Antibody edits against a bacterial ABM domain-containing protein

An arginine stands out among the small, mostly nonpolar strand residues at this site on the target, a bacterial ABM domain-containing protein. The binder is an antibody Fv, numbered sequentially along each chain. Every structure and binding outcome here is computed, not measured.

Target: MATAVVVQYRTRPGAAEENQRSIERVFGELAELHPEGLRYTALRMPDGVGFVHVAIVEGETALTDLPAFREFQAGAADRMAEPPVVTRAAVIGAYHP

Starting design: VH: QVQLQQSGPRLVRPSQTLSLTCAISGDSVSSADYEWSWIRQSPSRGLEWLGRTIYVFGWVNDYAVSVKSRITVNPDTSRNQFTLQLNSVTPEDTALYYCARAPIFKESPYFDYWGQGTLVTVSS VL: QSALTQPASVSGSPGQSITISCTGTSSDVGGVEGATWYQQHPDKAPKVLLYYASKRASGVSSRFSGSKSGNTASLTISGLQAEDQADYHCSSETSSNGYVFGGGTKLTVL

In silico complex, binder last:
Amino acid sequence: MATAVVVQYRTRPGAAEENQRSIERVFGELAELHPEGLRYTALRMPDGVGFVHVAIVEGETALTDLPAFREFQAGAADRMAEPPVVTRAAVIGAYHP
Amino acid sequence: QVQLQQSGPRLVRPSQTLSLTCAISGDSVSSADYEWSWIRQSPSRGLEWLGRTIYVFGWVNDYAVSVKSRITVNPDTSRNQFTLQLNSVTPEDTALYYCARAPIFKESPYFDYWGQGTLVTVSS
Amino acid sequence: QSALTQPASVSGSPGQSITISCTGTSSDVGGVEGATWYQQHPDKAPKVLLYYASKRASGVSSRFSGSKSGNTASLTISGLQAEDQADYHCSSETSSNGYVFGGGTKLTVL
């Protein structure tokens, strides 16, 4: 049974676009490197400032080994309206065509 | 190669604040791969998780309901350590205190490294 | 008050098998991650044996096995040896982003 880490947070209103661009750089790097054993989704909520990240790690890859992820993290704390909520959840199903 | 080294006083008077430090070597307190916890052990209550600090998109703290009105866990990135502050202690807080690490993004979610333990007595 | 229930003590003779129970709720042991088991020798920090109820941590002997049924996890030690004399703790992650532990079980090898 795999475990997902779910991170939920809100940015300050003026920081959401920068937050999204930083996340997009992370996913650009992932598209080039194709690390094994990592499934990762990032979502922006309808209110424009809410974000949800879901990561499943089954291999040896650490997100902190990715330069773009470290860059995202370095800027993230200053963009948050309040501390993120971090939850470990069991994966009960996942589908990819 | 990861080591957690604890320090702090062994005797604290009732109503005072208990403060302990856990120094980390071989890893970083701000690593997003791990969470950093305080856990205590007493003969009457066994092991008891108190709280954690995590750096994931910013600092996140979670505390056990039993102590959350009195506890603070603080990371210190410049010294690569994290501290426990427990306010208004009573003799019921007498215990062996441990700091411990657990993975966040790895599939092995257990406390894999522990400090050496600090026995703290709360007494007049 | 420990959140998870373990027997206070169990005993066995060398070569026997023993089982230690850990009972919680659907919000912890009964959840999908189940229980984690730690072994603790005197004056030492706990060391993990099993996680996800039944997976052995690296380097842990196959004499240690685990299972879960409903809200109860079980640790079984087969081929009991003198060095197995220790305290055994179960733990579980809760639905409120914390951890709970059992009260611990002292295993005596006679």
């Amino acid at each position: 049974m795999a475990t997902a880490v779910v991170v939920q947070y809100r940015t300050r209103p003026g920081a959401a676009e920068e937050n999204q661009r930083s996340i997009e750089r992370v996913f650009g790097e992932l598209a080039e490197l194709h690390p094994e054993g990592l499934r990762y989704t990032a979502l922006r909520m309808p209110d424009g400032v809410g974000f949800v990240h879901v990561a499943i790690v089954e291999g040896e890859t650490a997100l902190t080994d990715l330069p773009a992820f470290r860059e995202f993290q370095a800027g993230a704390a200053d963009r948050m309206a309040e501390p993120p909520v971090v939850t470990r959840a069991a994966v009960i199903g996942a589908y990819h065509p | 190669q990861v080591q957690l080294q604890q320090s702090g006083p062994r005797l604290v008077r009732p109503s005072q604040t208990l403060s302990l430090t856990c120094a980390i070597s071989g890893d970083s307190v701000s690593s997003a791969d791990y969470e950093w916890s305080w856990i205590r052990q007493s003969p009457s209550r066994g092991l008891e998780w108190l709280g954690r600090t995590i750096y994931v998109f910013g600092w996140v703290n979670d505390y056990a309901v039993s102590v959350k009105s009195r506890i603070t866990v603080n990371p210190d990135t410049s010294r690569n350590q994290f501290t426990l502050q427990l306010n208004s202690v009573t003799p019921e807080d007498t215990a062996l205190y441990y700091c411990a690490r657990a993975p966040i993004f790895k599939e092995s979610p257990y406390f894999d490294y522990w400090g050496q333990g600090t026995l703290v007595t709360v007494s007049s | 008050q420990s959140a998870l229930t373990q027997p206070a003590s169990v005993s066995g003779s060398p070569g026997q098998s023993i089982t230690i129970s850990c009972t919680g709720t659907s919000s912890d042991v009964g959840g999908v991650e189940g229980a984690t088991w730690y072994q603790q020798h005197p004056d030492k920090a706990p060391k993990v044996l099993l996680y996800y109820a039944s997976k052995r941590a690296s380097g842990v002997s196959s004499r240690f096995s685990g299972s879960k049924s409903g809200n109860t996890a079980s640790l079984t030690i087969s081929g009991l040896q003198a060095e197995d004399q220790a305290d055994y703790h179960c733990s579980s992650e809760t639905s409120s982003n914390g951890y709970v532990f059992g009260g611990g079980t002292k295993l005596t090898v006679l």

That arginine, target R88, initially forms salt bridges with heavy-chain E35 and light-chain E93. Each step is compared with the baseline, the best design so far. Residues without a chain label belong to the target.

Step 1. Is the interaction likely to be reinforced by heavy-chain F57S + light-chain Y99L?

Result: No, likely undermined. The phenylalanine sits against V7, Y9, H53, F69 and F72, and the tyrosine hydrogen-bonds to R88. After editing, the binder cannot be placed reliably. Serine probably cannot fill that aromatic pocket, though neither edit is tested alone. The baseline stands.

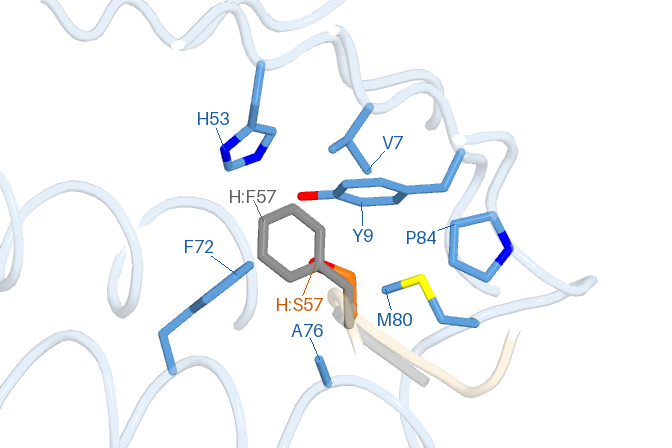
Heavy-chain F57S near Y9, H53 and F72, with the old side chain gray, the new one orange and target residues blue. Dashes in these pictures mark polar contacts in a single prediction; the text goes by what most predictions agree on, which may be fewer bonds.

Step 2. Heavy-chain A32R + V60M would impair recognition of the target. True?

Result: True, recognition is predicted to suffer. The alanine grazes T64, F69 and Q73, and the valine rests on P84 and V86. Longer side chains may crowd these spots, but no dependable structure emerges to show it. Both edits are dropped.

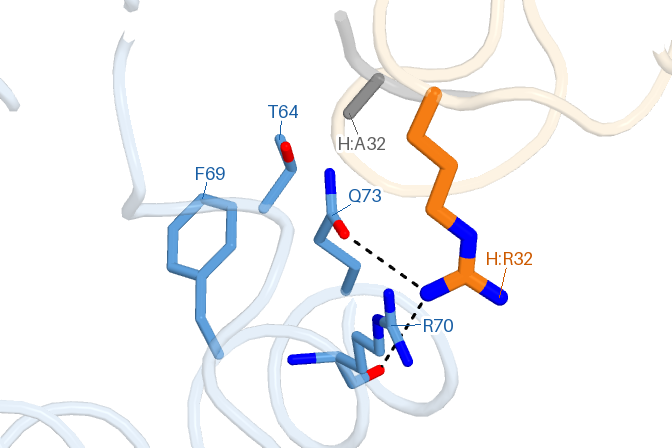
Heavy-chain A32R near T64, F69, R70 and Q73.

Step 3. What does heavy-chain E107V + light-chain Y99I do to binding?

Result: It leaves predicted binding about the same. The glutamate only brushes V57, whereas the valine's backbone hydrogen-bonds to T3. Light-chain position 99 loses its bond to R88, and light-chain Y52 its bond to T3. These bonds may be minor, or the changes may cancel. The baseline stays.

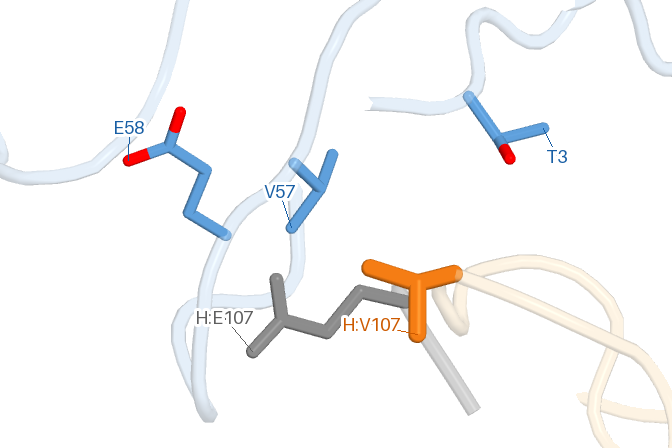
Heavy-chain E107V near T3, V57 and E58.

Step 4. Which direction does binding move with light-chain Y52F?

Result: Predicted binding stays roughly flat. Removing the hydroxyl trades a hydrogen bond to T3 for ring contact with M1, suggesting that the bond is dispensable. The edit is not kept.

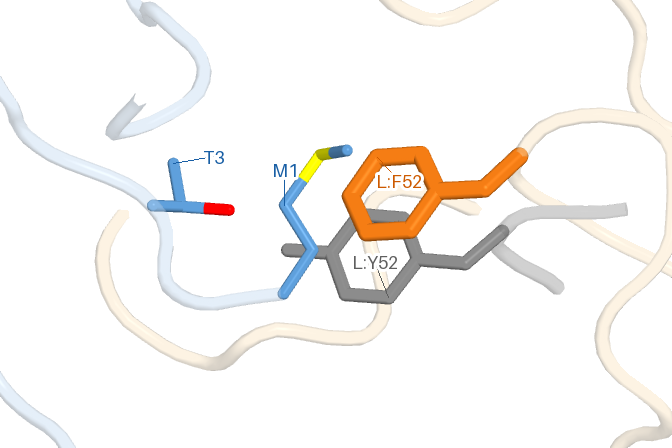
Light-chain Y52F near M1 and T3.

Step 5. In your view, does heavy-chain I104V + K106S make the binder stick better?

Result: No, modelled binding stays roughly where it was. Valine, also branched and nonpolar, preserves isoleucine's contact with V5 and backbone hydrogen bond to R88. Lysine skims E60, and serine merely skims T3 and V57. Neither edit is kept.

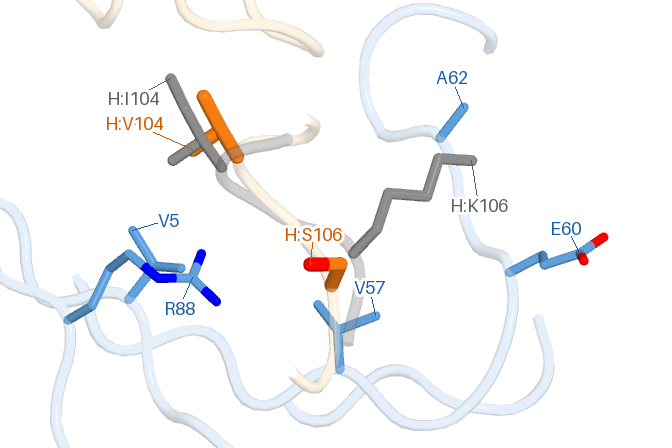
Heavy-chain I104V + K106S near V5, V57, E60 and R88.

Step 6. What do you predict for target engagement with heavy-chain A32Q + light-chain Y52L?

Result: Probably no change. Where alanine makes only glancing contact, glutamine lies against T64 and Q73 and hydrogen-bonds to the latter. Leucine gives up tyrosine's bond to T3 and hardly reaches M1. Gain and loss may balance, and the baseline holds.

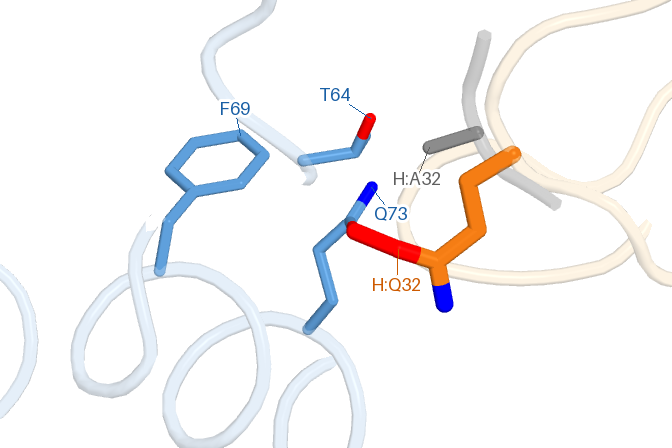
Heavy-chain A32Q near T64, F69 and Q73.

Step 7. Is the interaction likely to be reinforced by heavy-chain V56I?

Result: Yes, likely reinforced. Both side chains touch V7 and V86, but isoleucine's extra carbon probably fills this nonpolar patch better. Its neighbours also gain: heavy-chain Y55 settles against Q73, and the backbone of heavy-chain F57 hydrogen-bonds to that residue. The edit joins the baseline.

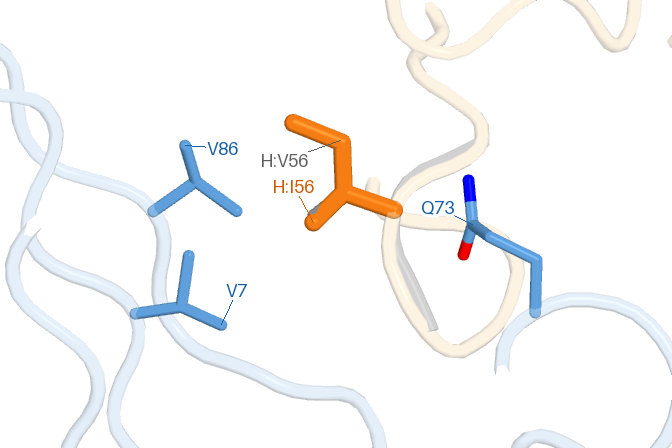
Heavy-chain V56I near V7, Q73 and V86.

Step 8. Heavy-chain I104D would impair recognition of the target. True?

Result: True, and the predicted loss is large. Isoleucine covers V5 and bonds to R88 through its backbone, while aspartate scarcely meets either. Heavy-chain P109 also leaves R88, and heavy-chain F57 gains M80 but loses its Q73 bond. A carboxylate is probably costly to bury beside V5, even near an arginine. The edit is discarded.

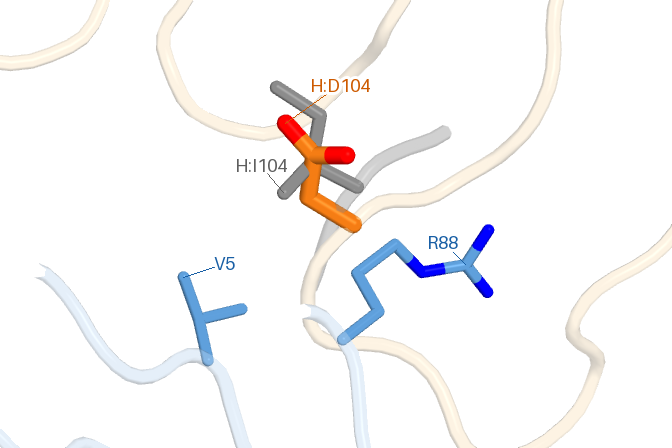
Heavy-chain I104D near V5 and R88.

Step 9. What does light-chain E33D + Y99F do to binding?

Result: It leaves computed binding essentially unchanged. The shortened acid shifts from the fringe of R88 to that of A90. Phenylalanine lacks the hydroxyl that bonds to R88, again suggesting that this bond matters little. The baseline stays.

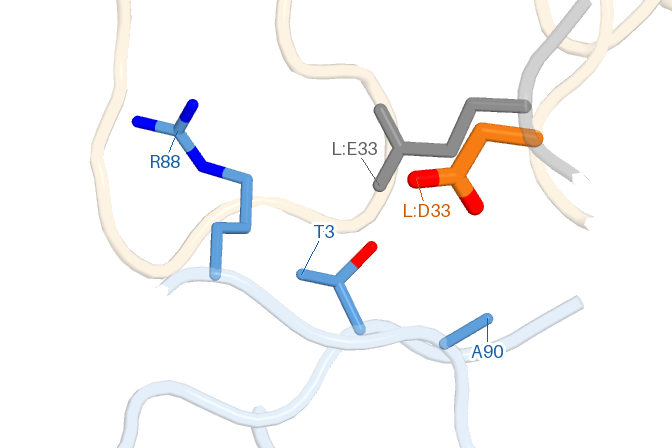
Light-chain E33D near T3, R88 and A90.

Step 10. Which direction does binding move with heavy-chain W59M + K106S?

Result: Upward, in the prediction. Tryptophan brushes P83, methionine brushes P83 and P84, and serine gives up lysine's faint contact with T3. These marginal contacts do not explain the gain, and neither edit can take sole credit. Both enter the baseline.

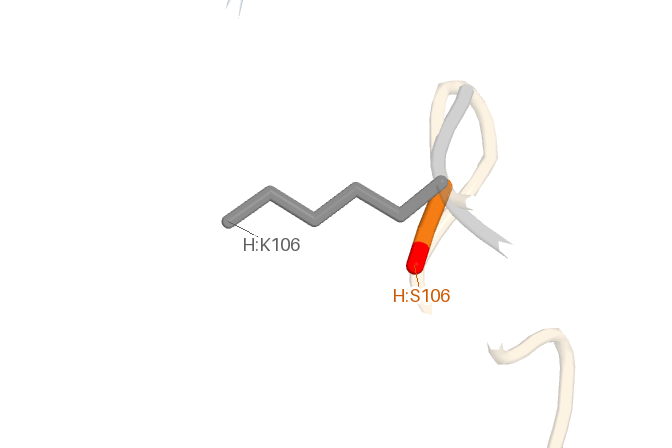
Heavy-chain K106S, with no target residue close enough to draw.

Step 11. Would you expect heavy-chain Y55E + F57Y to make the binder stick better?

Result: No, predicted binding is worse. Both positions keep their backbone bonds to Q73, and the new tyrosine retains the pocket contacts while adding hydrogen bonds to Y40 and H53. Light-chain Y52 also bonds to the M1 backbone. However, heavy-chain I56, V60 and I104 lose contact with V7, V86 and V5 respectively. The added bonds perhaps fail to repay that lost packing. The pair is dropped.

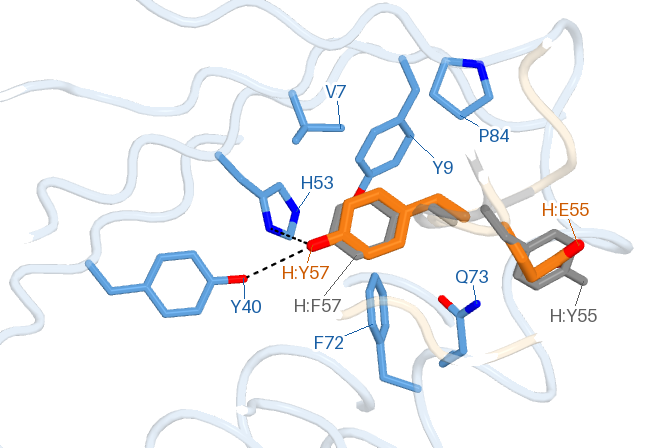
Heavy-chain Y55E + F57Y near Y9, Y40, H53 and Q73.

Step 12. What consequence do you predict for target engagement with heavy-chain E35K + E107P?

Result: Probably much weaker engagement. Lysine replaces a salt bridge to R88 with a nearby positive charge, and proline loses glutamate's contact with E58. Heavy-chain F105 gains L63, but heavy-chain P103 loses its backbone bond to R88. Repulsion is a plausible cause, though proline may also distort the loop. The baseline stands.

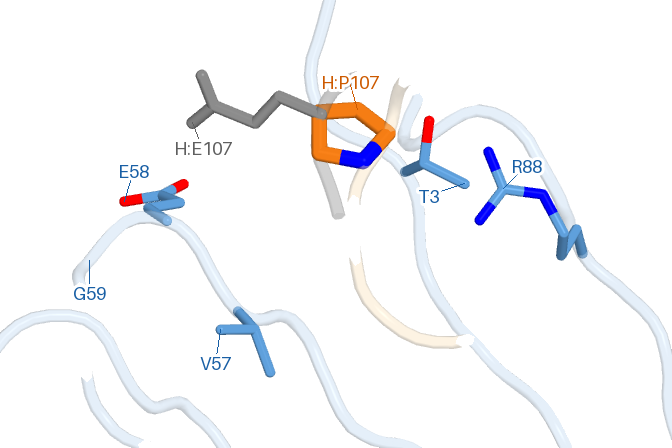
Heavy-chain E107P near T3, E58 and R88.

Step 13. Is the interaction likely to be reinforced by heavy-chain F57P + F105H?

Result: No, likely undermined severely. The first phenylalanine fills the aromatic pocket and bonds to Q73 through its backbone, while the second covers V5 and V57. The variant yields no trustworthy arrangement on the target. Proline lacks both an aromatic ring and a backbone NH, and histidine is more polar, so either could contribute. Neither is kept.

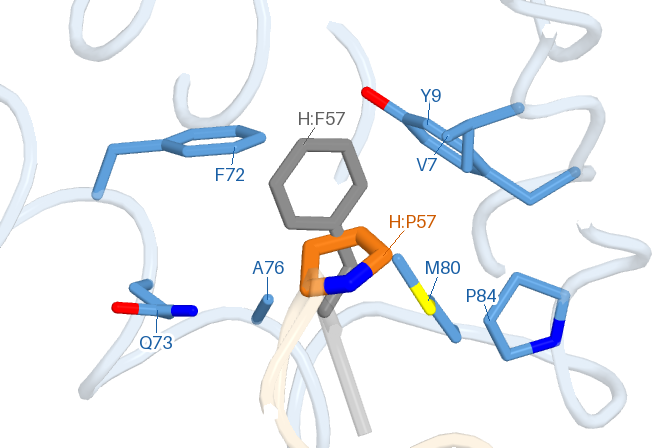
Heavy-chain F57P near V7, Y9, F72 and Q73.

Step 14. Heavy-chain D33H would impair recognition of the target. True?

Result: True, modelled recognition declines. Histidine keeps aspartate's packing and hydrogen bond with T64 and adds a bond to D65. Yet heavy-chain I56 loses V7, and heavy-chain P103 loses its backbone bond to R88. The bulkier ring may nudge the binder out of position. The edit is dropped.

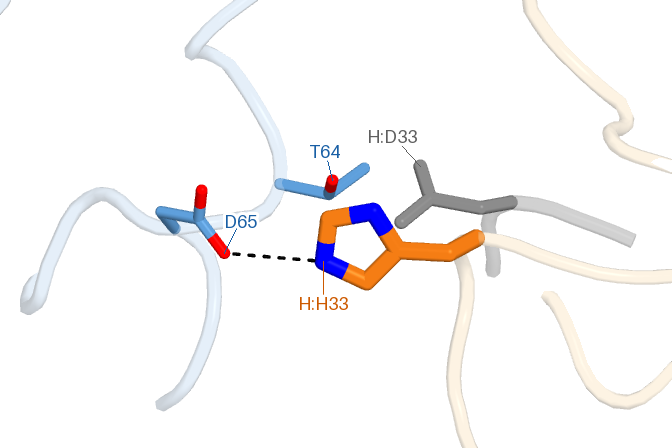
Heavy-chain D33H near T64 and D65.

Step 15. What does heavy-chain S106D + E107L do to binding?

Result: It leaves expected binding about level. Leucine keeps glutamate's contact with E58, adds M1 and A2, and bonds to T3 through its backbone. Aspartate, unlike the uninvolved serine, touches G59, but it also approaches E60, while heavy-chain D33 nears D65. Repulsion between acids may offset the added packing. The baseline holds.

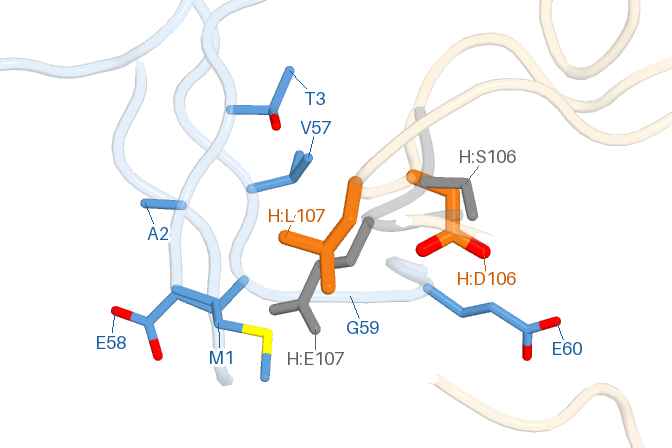
Heavy-chain S106D + E107L near M1, T3, E58 and E60.

Step 16. Which direction does binding move with heavy-chain I54F + M59W?

Result: Predicted binding moves upward. Phenylalanine rests on V86 as isoleucine does, and the restored tryptophan, like methionine, only grazes P83 and P84. Heavy-chain A32 and Y55 gain packing on T64 and A77 respectively, while heavy-chain V60 and I104 lose V86 and V5. The larger rings may reseat the binder toward the helical residues, though their separate effects are unknown. Both are carried forward.

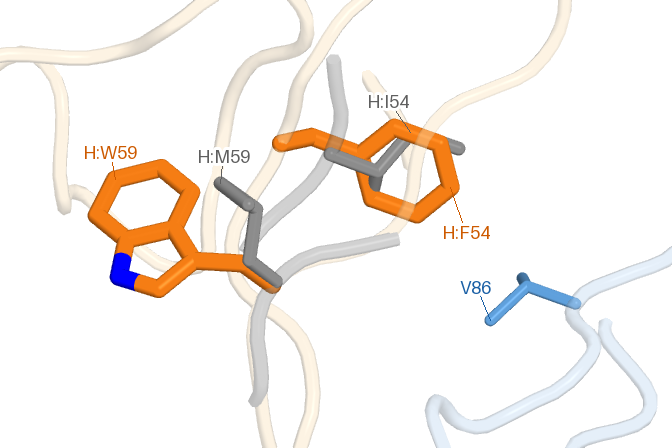
Heavy-chain I54F + M59W with V86.

The best design overall comes from step 16 and is predicted to bind far better than the start. It carries heavy-chain I54F + V56I + K106S, with heavy-chain position 59 back at tryptophan.

Final design: VH: QVQLQQSGPRLVRPSQTLSLTCAISGDSVSSADYEWSWIRQSPSRGLEWLGRTFYIFGWVNDYAVSVKSRITVNPDTSRNQFTLQLNSVTPEDTALYYCARAPIFSESPYFDYWGQGTLVTVSS VL: QSALTQPASVSGSPGQSITISCTGTSSDVGGVEGATWYQQHPDKAPKVLLYYASKRASGVSSRFSGSKSGNTASLTISGLQAEDQADYHCSSETSSNGYVFGGGTKLTVL

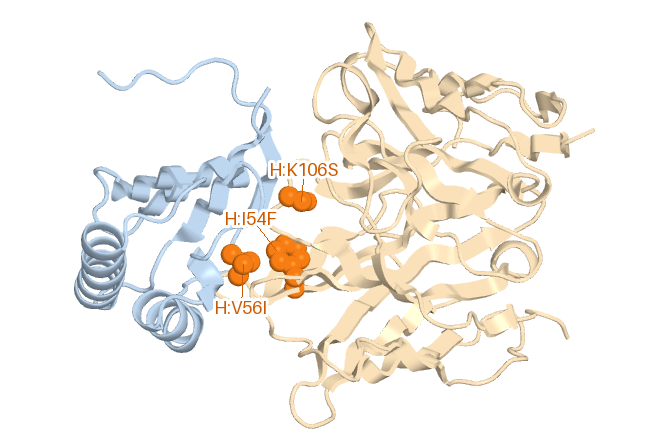
The final complex, with the target pale blue, the binder pale orange and side chains that differ from the start as orange spheres.

The predictions favor a nonpolar core on the heavy chain: phenylalanine at 57 in the target's aromatic pocket, isoleucine at 56 against V7 and V86, and phenylalanine at 54, tested only together with tryptophan at 59. Near V5 and V57, they favor isoleucine or valine at heavy-chain 104 and retaining heavy-chain F105. Around R88, they favor backbone hydrogen bonds from heavy-chain P103 and I104 and acidic neighbours, with light-chain E93 supplying the final salt bridge. Beside T64, heavy-chain D33 is preferred to histidine.

Light-chain positions 52 and 99 appear more forgiving. The predictions argue against charge at heavy-chain 104 in the form of aspartate and, on the evidence of paired edits, against replacing heavy-chain F57 or putting lysine at heavy-chain 35 beside R88. They also disfavor extra hydrogen bonds that come at the expense of the core's packing.